Mutating a nanobody against a YjjG family nucleotidase

The target is a noncanonical pyrimidine nucleotidase of the YjjG family, from Chitinophagaceae.

Target sequence: MHDRYRYLFFDLDHTLWDFEKNSVQTLMVMYDQLGLKQLGIEDFDDFNAVYHQINDKLWDRFRKGLLSREELRWKRMFQTLIHYRIYDQQRARDMSELYLEILPTQNHLFPHTKEVLEYCSYKKYELHLITNGFELTQLQKLKN

Starting nanobody, numbered sequentially along the chain: EVQLVESGGGLVQAGGSLRLSCVASGITLDDDLVAWYRQPPGNERDWVATIEGDKTDYADSVKGRFTVSRDNAKNTLYLQMNSLEPEDTATYYCWDYDDDIWGQGTLVTVSS

In silico complex, binder last:
């Protein structure tokens, strides 16, 4: 029987995958791997706060059509570095690439996410995801 | 159209001085974050100096020799380069952060 109510839609980033925790962990891995402390960014918590403030501002500009997707990807890193008076553009682009490489490998889920998905699969629901992120990054999240 | 145009480059002997200019049109520099970068032959573009409002920053390799300044009345960014060395040979670009606009560059050649 093909039920009238067999379709479920989930918000990937705020219902299933804990984007905020995974973003912070990604920044922490990047901070350590790139030696940002040795570059003069002494405090990770300050770095994390500055990054997220800038990222939120740039997402607003992107949604208003004032910024391209490519510009958003690397400029959020560059503006963060500029806050610490680091003006190396190539470093910002490398940081953007590393961030986008690491983020989808993070697996912090909201509580009971796996149990909910297993139940829905057992009941044969068709599961659909709602996302507001970059497509390549979202595909890598799903693989993990 | 928005443009940044550099000038003042040329051939100079080591120990000499040059003053580069970057004239903006189509935008107003005001208190924007504006910077000089340089690209040595066969190398990547390196940061040289930045000015934002009254704050200036310099790469270690040019501190004490180069001075960045701005004349808002002329909508112009300057780079005063003193005690030039052969390692300063590069194409120099100005860059406006707020509009993400680059100039076409001006070549500086420092002979030994």
């Amino acid at each position: 029987m093909h039920d009238r109510y067999r379709y479920l839609f989930f918000d990937l980033d705020h219902t299933l995958w804990d984007f905020e925790k995974n973003s912070v962990q990604t920044l922490m891995v990047m901070y350590d791997q790139l030696g940002l402390k040795q570059l003069g960014i002494e405090d990770f918590d300050d770095f994390n706060a500055v990054y997220h403030q800038i990222n939120d501002k740039l997402w607003d500009r992107f949604r208003k059509g004032l910024l391209s997707r490519e510009e958003l990807r690397w400029k959020r890193m560059f503006q963060t570095l500029i806050h610490y008076r680091i003006y190396d553009q190539q470093r910002a682009r490398d940081m953007s690439e590393l961030y986008l490489e690491i983020l989808p490998t993070q697996n912090h889920l909201f509580p009971h996410t796996k149990e909910v998905l297993e139940y829905c699969s057992y009941k044969k629901y068709e599961l659909h995801l709602i996302t507001n992120g970059f497509e390549l990054t979202q595909l890598q999240k799903l693989k993990n | 159209e928005v443009q940044l145009v550099e000038s003042g480059g040329g051939l100079v002997q080591a120990g000499g001085s040059l003053r580069l200019s970057c004239v903006a049109s189509g935008i107003t520099l005001d208190d924007d974050l504006v910077a000089w970068y340089r690209q040595p032959p066969g190398n990547e573009r390196d940061w040289v100096a930045t000015i934002e409002g009254d704050k200036t920053d310099y790469a270690d390799s040019v501190k004490g020799r180069f001075t960045v300044s701005r004349d808002n009345a002329k909508n112009t960014l300057y780079l005063q380069m003193n005690s030039l060395e052969p390692e300063d040979t590069a194409t120099y670009y100005c860059w406006d952060y707020d509009d993400d606009i680059w100039g076409q560059g001006t070549l500086v050649t420092v002979s030994s």

All structures and binding changes here are computed predictions, not measurements.

Step 1. How does aspartate 100 to lysine, in CDR3, rate as a change to binding?

Result: Harmful, the model predicts. Asp100 forms a salt bridge with the target's Lys75, and the variant cannot be placed reliably. A lysine here would probably face charge repulsion.

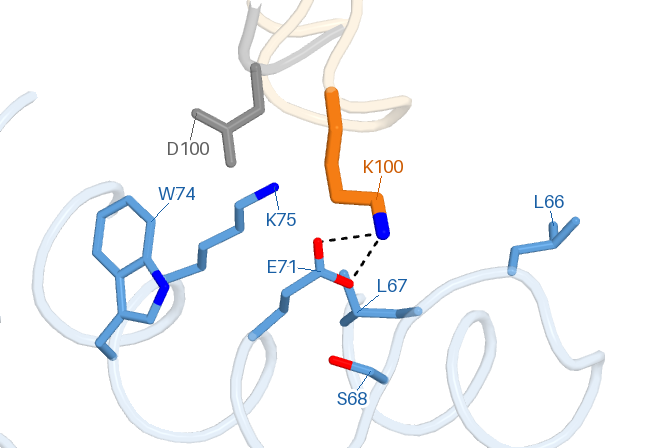
Aspartate 100 to lysine near target Trp74 and Lys75, with the old side chain gray, the new one orange and target residues blue. Here and below, any dashes link polar atoms that lie close in one sampled model; the description keeps to bonds found in a majority of the models.

Step 2. Is threonine 56 to glutamate with aspartate 57 to glutamate, both in CDR2, an upgrade?

Result: No, a predicted downgrade, with no dependable binding arrangement. Thr56 only grazes the target's Arg85, while Asp57 forms a salt bridge with it, and both hydrogen-bonds to and rests against target Tyr87. Glutamate's extra carbon may spoil that geometry, though either mutation could be responsible.

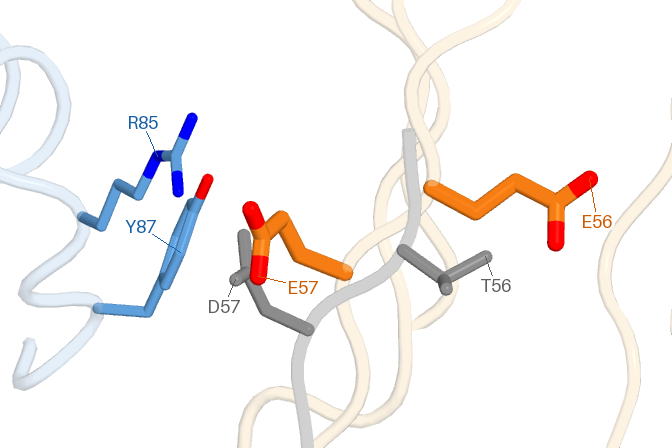
Threonine 56 and aspartate 57 to glutamate, with target Arg85 and Tyr87.

Step 3. What is the net effect of tyrosine 97 to phenylalanine with aspartate 99 to tyrosine, in CDR3?

Result: A predicted loss, with the complex left uncertain. Tyr97 lies against the target's Phe78, Gln79 and Ile82 and hydrogen-bonds to Gln79; Asp99 has no lasting contact. Phenylalanine lacks tyrosine's hydroxyl and position 99 gains bulk, but the two effects cannot be separated.

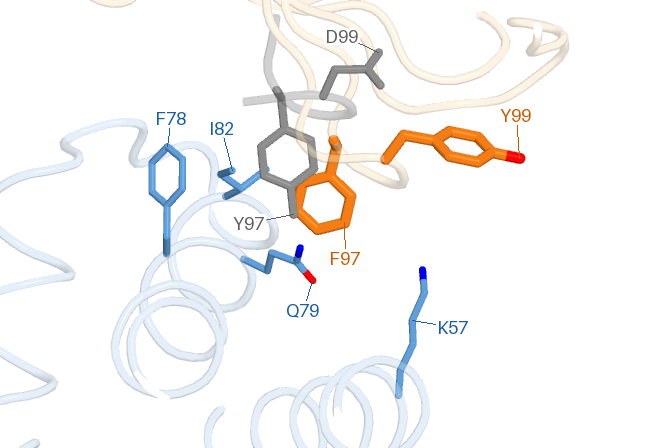
Tyrosine 97 to phenylalanine and aspartate 99 to tyrosine, with target Lys57, Phe78, Gln79 and Ile82.

Step 4. Is binding preserved with aspartate 57 to tryptophan?

Result: No, it is predicted to fall, and no trustworthy fit emerges. A large neutral ring cannot replace the salt bridge to the target's Arg85 and may crowd target Tyr87.

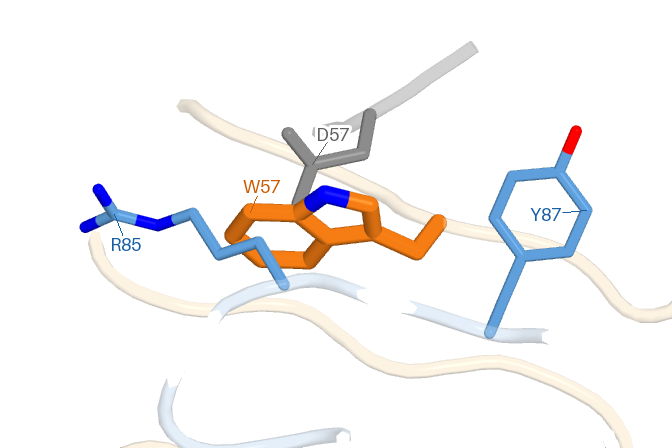
Aspartate 57 to tryptophan, with target Arg85 and Tyr87.

Step 5. Suppose aspartate 57 to serine is introduced. What happens?

Result: Binding is expected to weaken, again without a reliable placement. Serine is small and polar but uncharged. Alongside the other substitutions, this suggests that both aspartate's charge and its length suit the target's Arg85 and Tyr87.

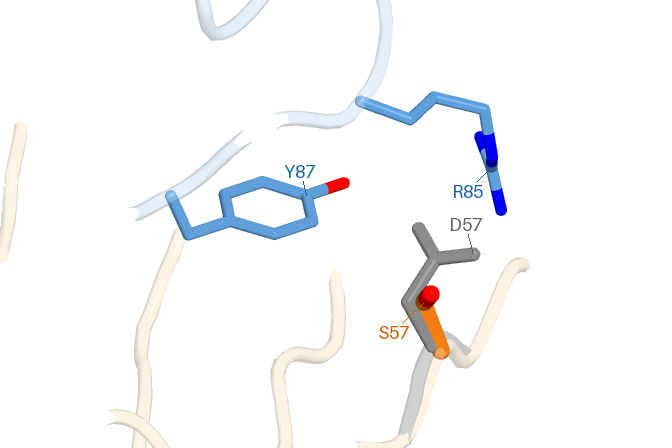
Aspartate 57 to serine, overlaid on the earlier pose, with target Arg85 and Tyr87.

Step 6. How is binding affected by aspartate 98 to glutamate with aspartate 99 to asparagine?

Result: Positively, in the prediction, and both mutations are kept. Neither CDR3 aspartate holds a steady contact, nor does Asn99, but Glu98 makes a salt bridge and a backbone hydrogen bond with the target's Lys57, plausibly through its longer reach.

The binder also shifts. Its Glu44 pairs with target Arg93 and its Tyr97 bonds to the backbone of target Gln79, while its Tyr37 loses a backbone bond to target Tyr87 and its Trp102 leaves target Gln89. Neither mutation can take sole credit.

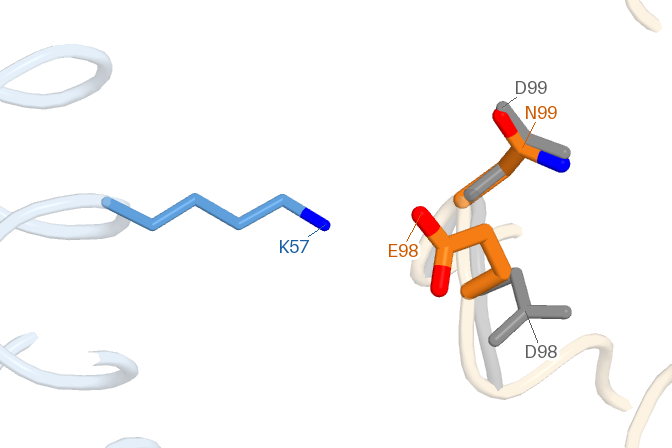
Aspartate 98 to glutamate and aspartate 99 to asparagine, shown in the new pose with target Lys57.

Step 7. How does leucine 33 to glycine with aspartate 57 to glutamate rate?

Result: Very harmful, by prediction, and the binder's position becomes unclear. Glycine removes the CDR1 side chain touching the target's Ile82, while glutamate may again disturb the contacts with target Arg85 and Tyr87. Both could contribute.

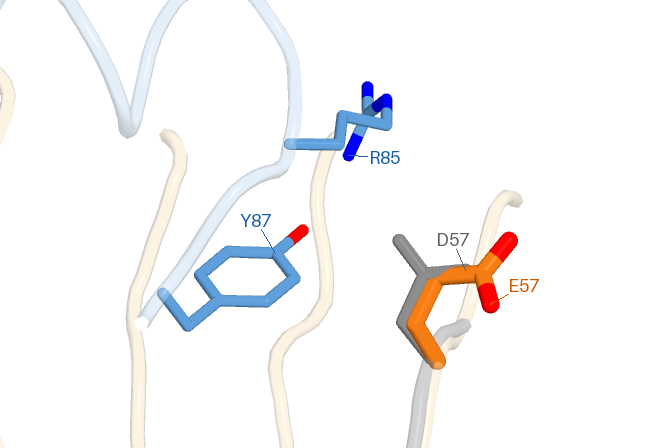
Aspartate 57 to glutamate, overlaid on the earlier pose, with target Arg85 and Tyr87.

Step 8. Is aspartate 100 to tyrosine an upgrade over the best design so far?

Result: No, a large predicted downgrade, with no convincing complex. Asp100 now forms salt bridges with the target's Arg61 and Lys75. Tyrosine gives up both and may be too bulky for this spot.

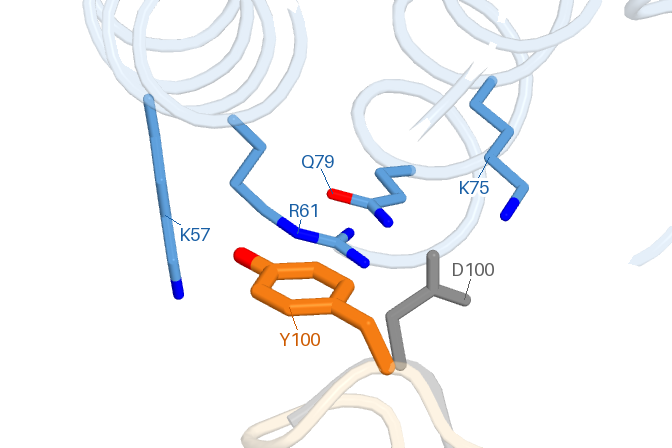
Aspartate 100 to tyrosine, overlaid on the earlier pose, with target Lys57, Arg61, Lys75 and Gln79.

Step 9. What is the net effect of glutamate 52 to glutamine with aspartate 100 to glutamate?

Result: Essentially none is predicted, and neither is kept. CDR2's position 52 loses its salt bridge to the target's Arg85, and Glu100 retains target Lys75 but not Arg61. Binder Leu33 moves from target Ile82 to Tyr87, and binder Tyr37 regains its bond there, perhaps offsetting these and other losses.

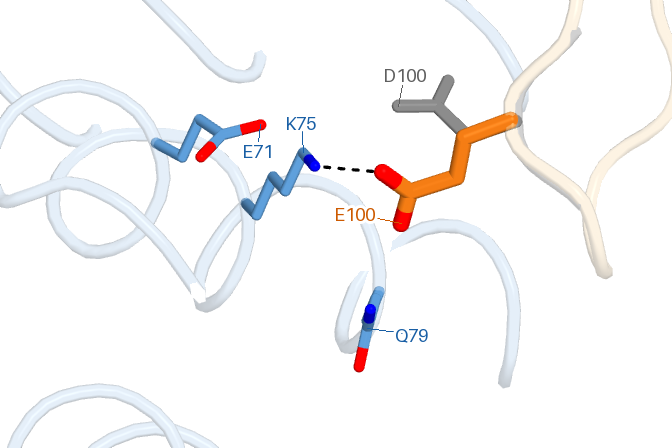
Aspartate 100 to glutamate, shown in the new pose with target Glu71, Lys75 and Gln79.

Step 10. Is binding preserved with lysine 55 to alanine and glutamate 98 to aspartate?

Result: No, it drops sharply in the model, which finds no secure fit. Alanine removes a like charge beside the target's Arg85, but also CDR2's packing against it. The shorter Asp98 may fall short of target Lys57. Which matters more is unresolved.

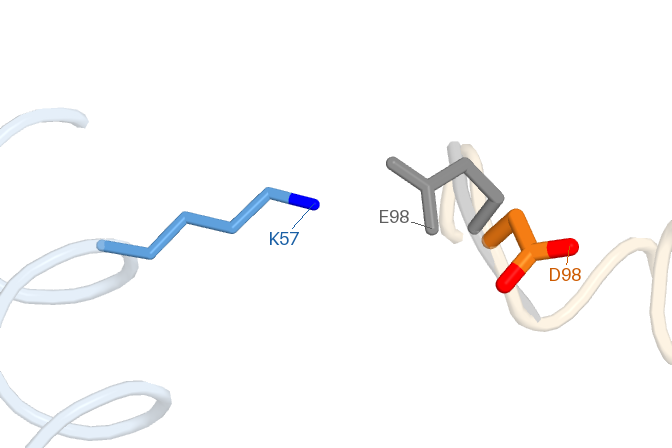
Glutamate 98 to aspartate, overlaid on the earlier pose, with target Lys57.

Step 11. Suppose aspartate 32 to histidine is introduced in CDR1. What happens?

Result: Binding is predicted to improve, and His32 is carried forward. Neither side chain touches the target consistently, and the salt bridge from binder Glu98 to target Lys57 disappears. The contacts do not explain the gain.

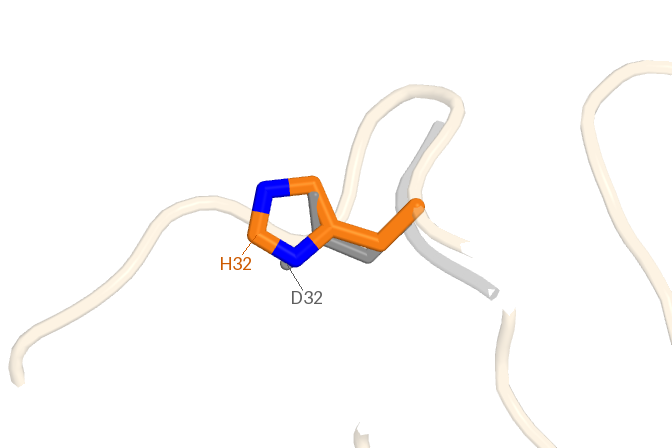
Aspartate 32 to histidine, with no target residue near enough to draw.

Step 12. How is binding affected by tyrosine 97 to asparagine with aspartate 100 to proline?

Result: Very positively, by prediction, and both join the best design so far. Asn97 gives up tyrosine's packing against the target's Gln79 and His83, but still touches Ile82 and has a backbone hydrogen bond with Gln79. Pro100 trades the salt bridges for a seat against target Leu58, Lys75 and Gln79, with a backbone bond to Lys75.

Proline's compact ring may fit where lysine and tyrosine do not, and may stiffen the loop, although neither mutation is tested alone. Elsewhere, binder Tyr37 engages target Tyr87 again, and binder Glu44 swaps target Arg93 for Gln90.

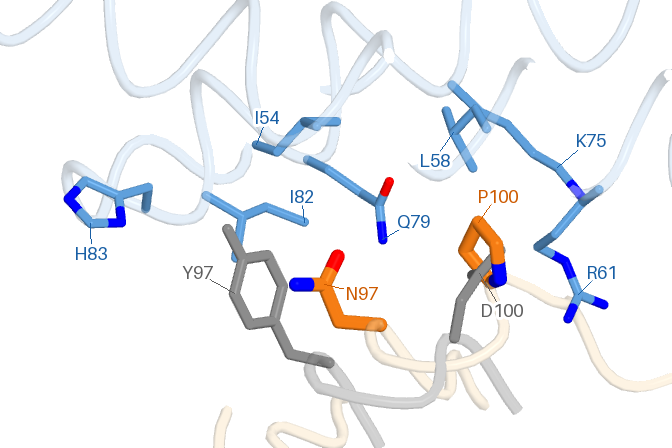
Tyrosine 97 to asparagine and aspartate 100 to proline, with target Leu58, Arg61, Lys75, Gln79, Ile82 and His83.

Step 13. How does glycine 53 to asparagine rate?

Result: Neutral, the model predicts, so glycine stays. This CDR2 position makes no stable contact with either residue, which probably explains the tolerance.

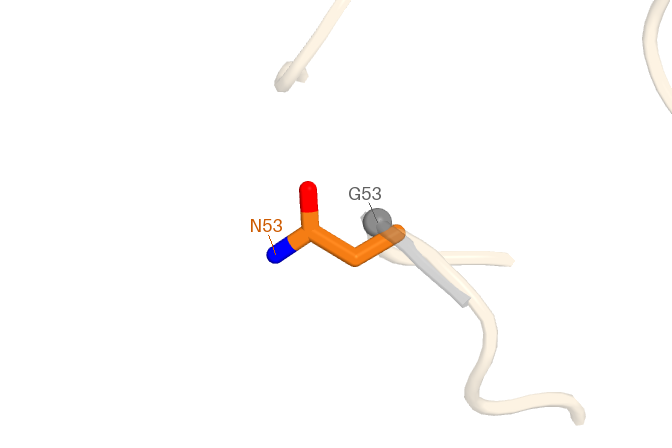
Glycine 53 to asparagine, with no target residue near enough to draw.

Step 14. Is leucine 33 to isoleucine an upgrade?

Result: No, a steep predicted downgrade. Both touch the target's Ile82, and binder Asp57 even recovers its salt bridge to target Arg85. However, the binder's Glu44, Arg45 and Trp95 lose packing with target Gln90, Gln89 and Trp74, respectively. Branching nearer the backbone may nudge the whole interface.

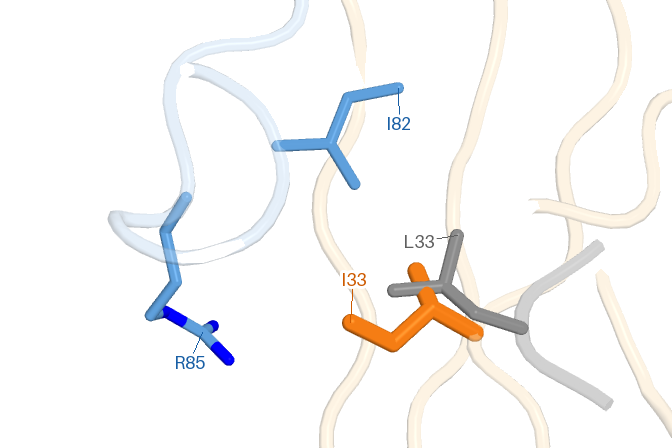
Leucine 33 to isoleucine, with target Ile82 and Arg85.

Step 15. What is the net effect of glutamate 52 to glutamine with tryptophan 95 to isoleucine?

Result: A heavy predicted loss, with no reliable structure for the complex. CDR3's Trp95 spans the target's Trp74, Lys75, Phe78 and Ile82, a surface isoleucine is probably too small to cover. Gln52 forfeits the bridge to target Arg85, but step 9 tolerates that, making Trp95 the likelier cause.

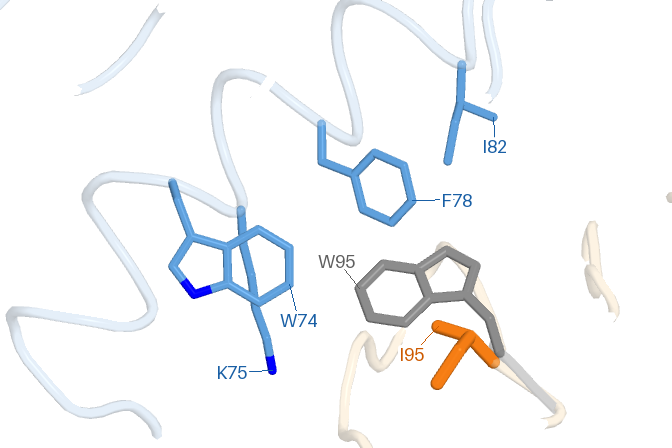
Tryptophan 95 to isoleucine, overlaid on the earlier pose, with target Trp74, Lys75, Phe78 and Ile82.

Step 16. Is binding preserved with aspartate 30 to glutamate and lysine 55 to arginine?

Result: Yes, essentially unchanged in the prediction, and neither is adopted. CDR1's position 30 stays out of contact. Arg55 leans on the target's Arg85, which Lys55 no longer touches, and binder Asp57 hydrogen-bonds to target Tyr87. Repulsion between the arginines may cancel these gains.

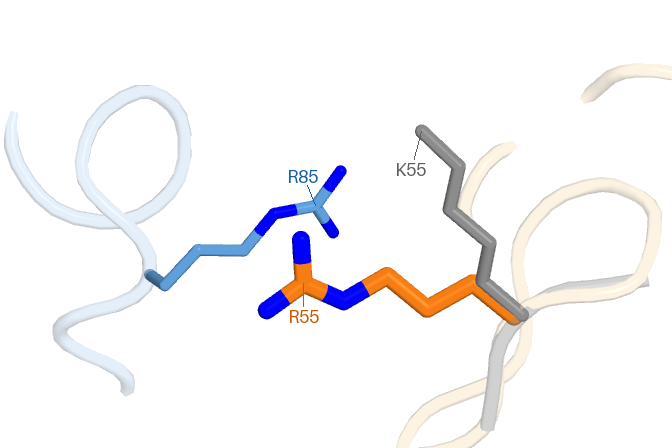
Lysine 55 to arginine, with target Arg85.

Step 17. Suppose threonine 50 to isoleucine and asparagine 99 to phenylalanine are introduced. What happens?

Result: Binding is expected to weaken greatly. CDR2's position 50 still touches the target's Tyr87, and position 99 keeps a backbone bond to target Arg61. Binder Trp95 loses target Trp74, as in step 14, but the contacts do not reveal which mutation is responsible.

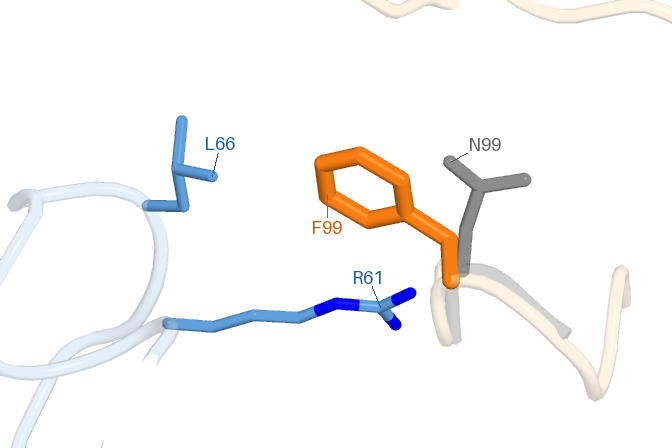
Asparagine 99 to phenylalanine, with target Arg61 and Leu66.

The best design overall comes from step 12 and carries His32, Asn97, Glu98, Asn99 and Pro100. It is predicted to bind far better than the start, with a confidently modelled interface.

Final sequence: EVQLVESGGGLVQAGGSLRLSCVASGITLDDHLVAWYRQPPGNERDWVATIEGDKTDYADSVKGRFTVSRDNAKNTLYLQMNSLEPEDTATYYCWDNENPIWGQGTLVTVSS

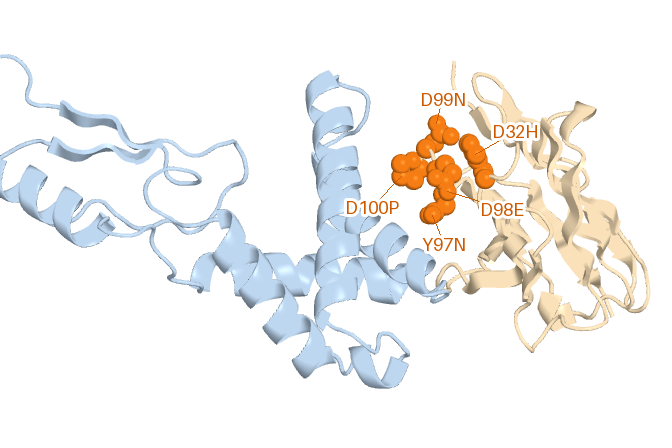
The final complex, with the target pale blue, the binder pale orange and mutated side chains as orange spheres.

The predictions favor a binder that covers the target's helical patch of Trp74, Phe78 and Ile82 with large nonpolar side chains: Trp95, Leu33 and the framework's Tyr37 and Trp102. The target's loop residue Tyr87 is met by binder Tyr37, Trp47 and Thr50, and target Arg85 by an acid, Glu52. Asp57 is worth keeping, since every variant replacing it fares worse, though it has no steady contact in the final model.

In CDR3, the predictions favor compact residues and backbone hydrogen bonds: Asn97 to target Gln79, Asn99 to Arg61 and Pro100 to Lys75. They argue against lysine or tyrosine at binder position 100 and isoleucine at 33. Less certainly, because these come in paired mutations, they also discourage shrinking Leu33 or Trp95 and placing an aromatic ring at 99.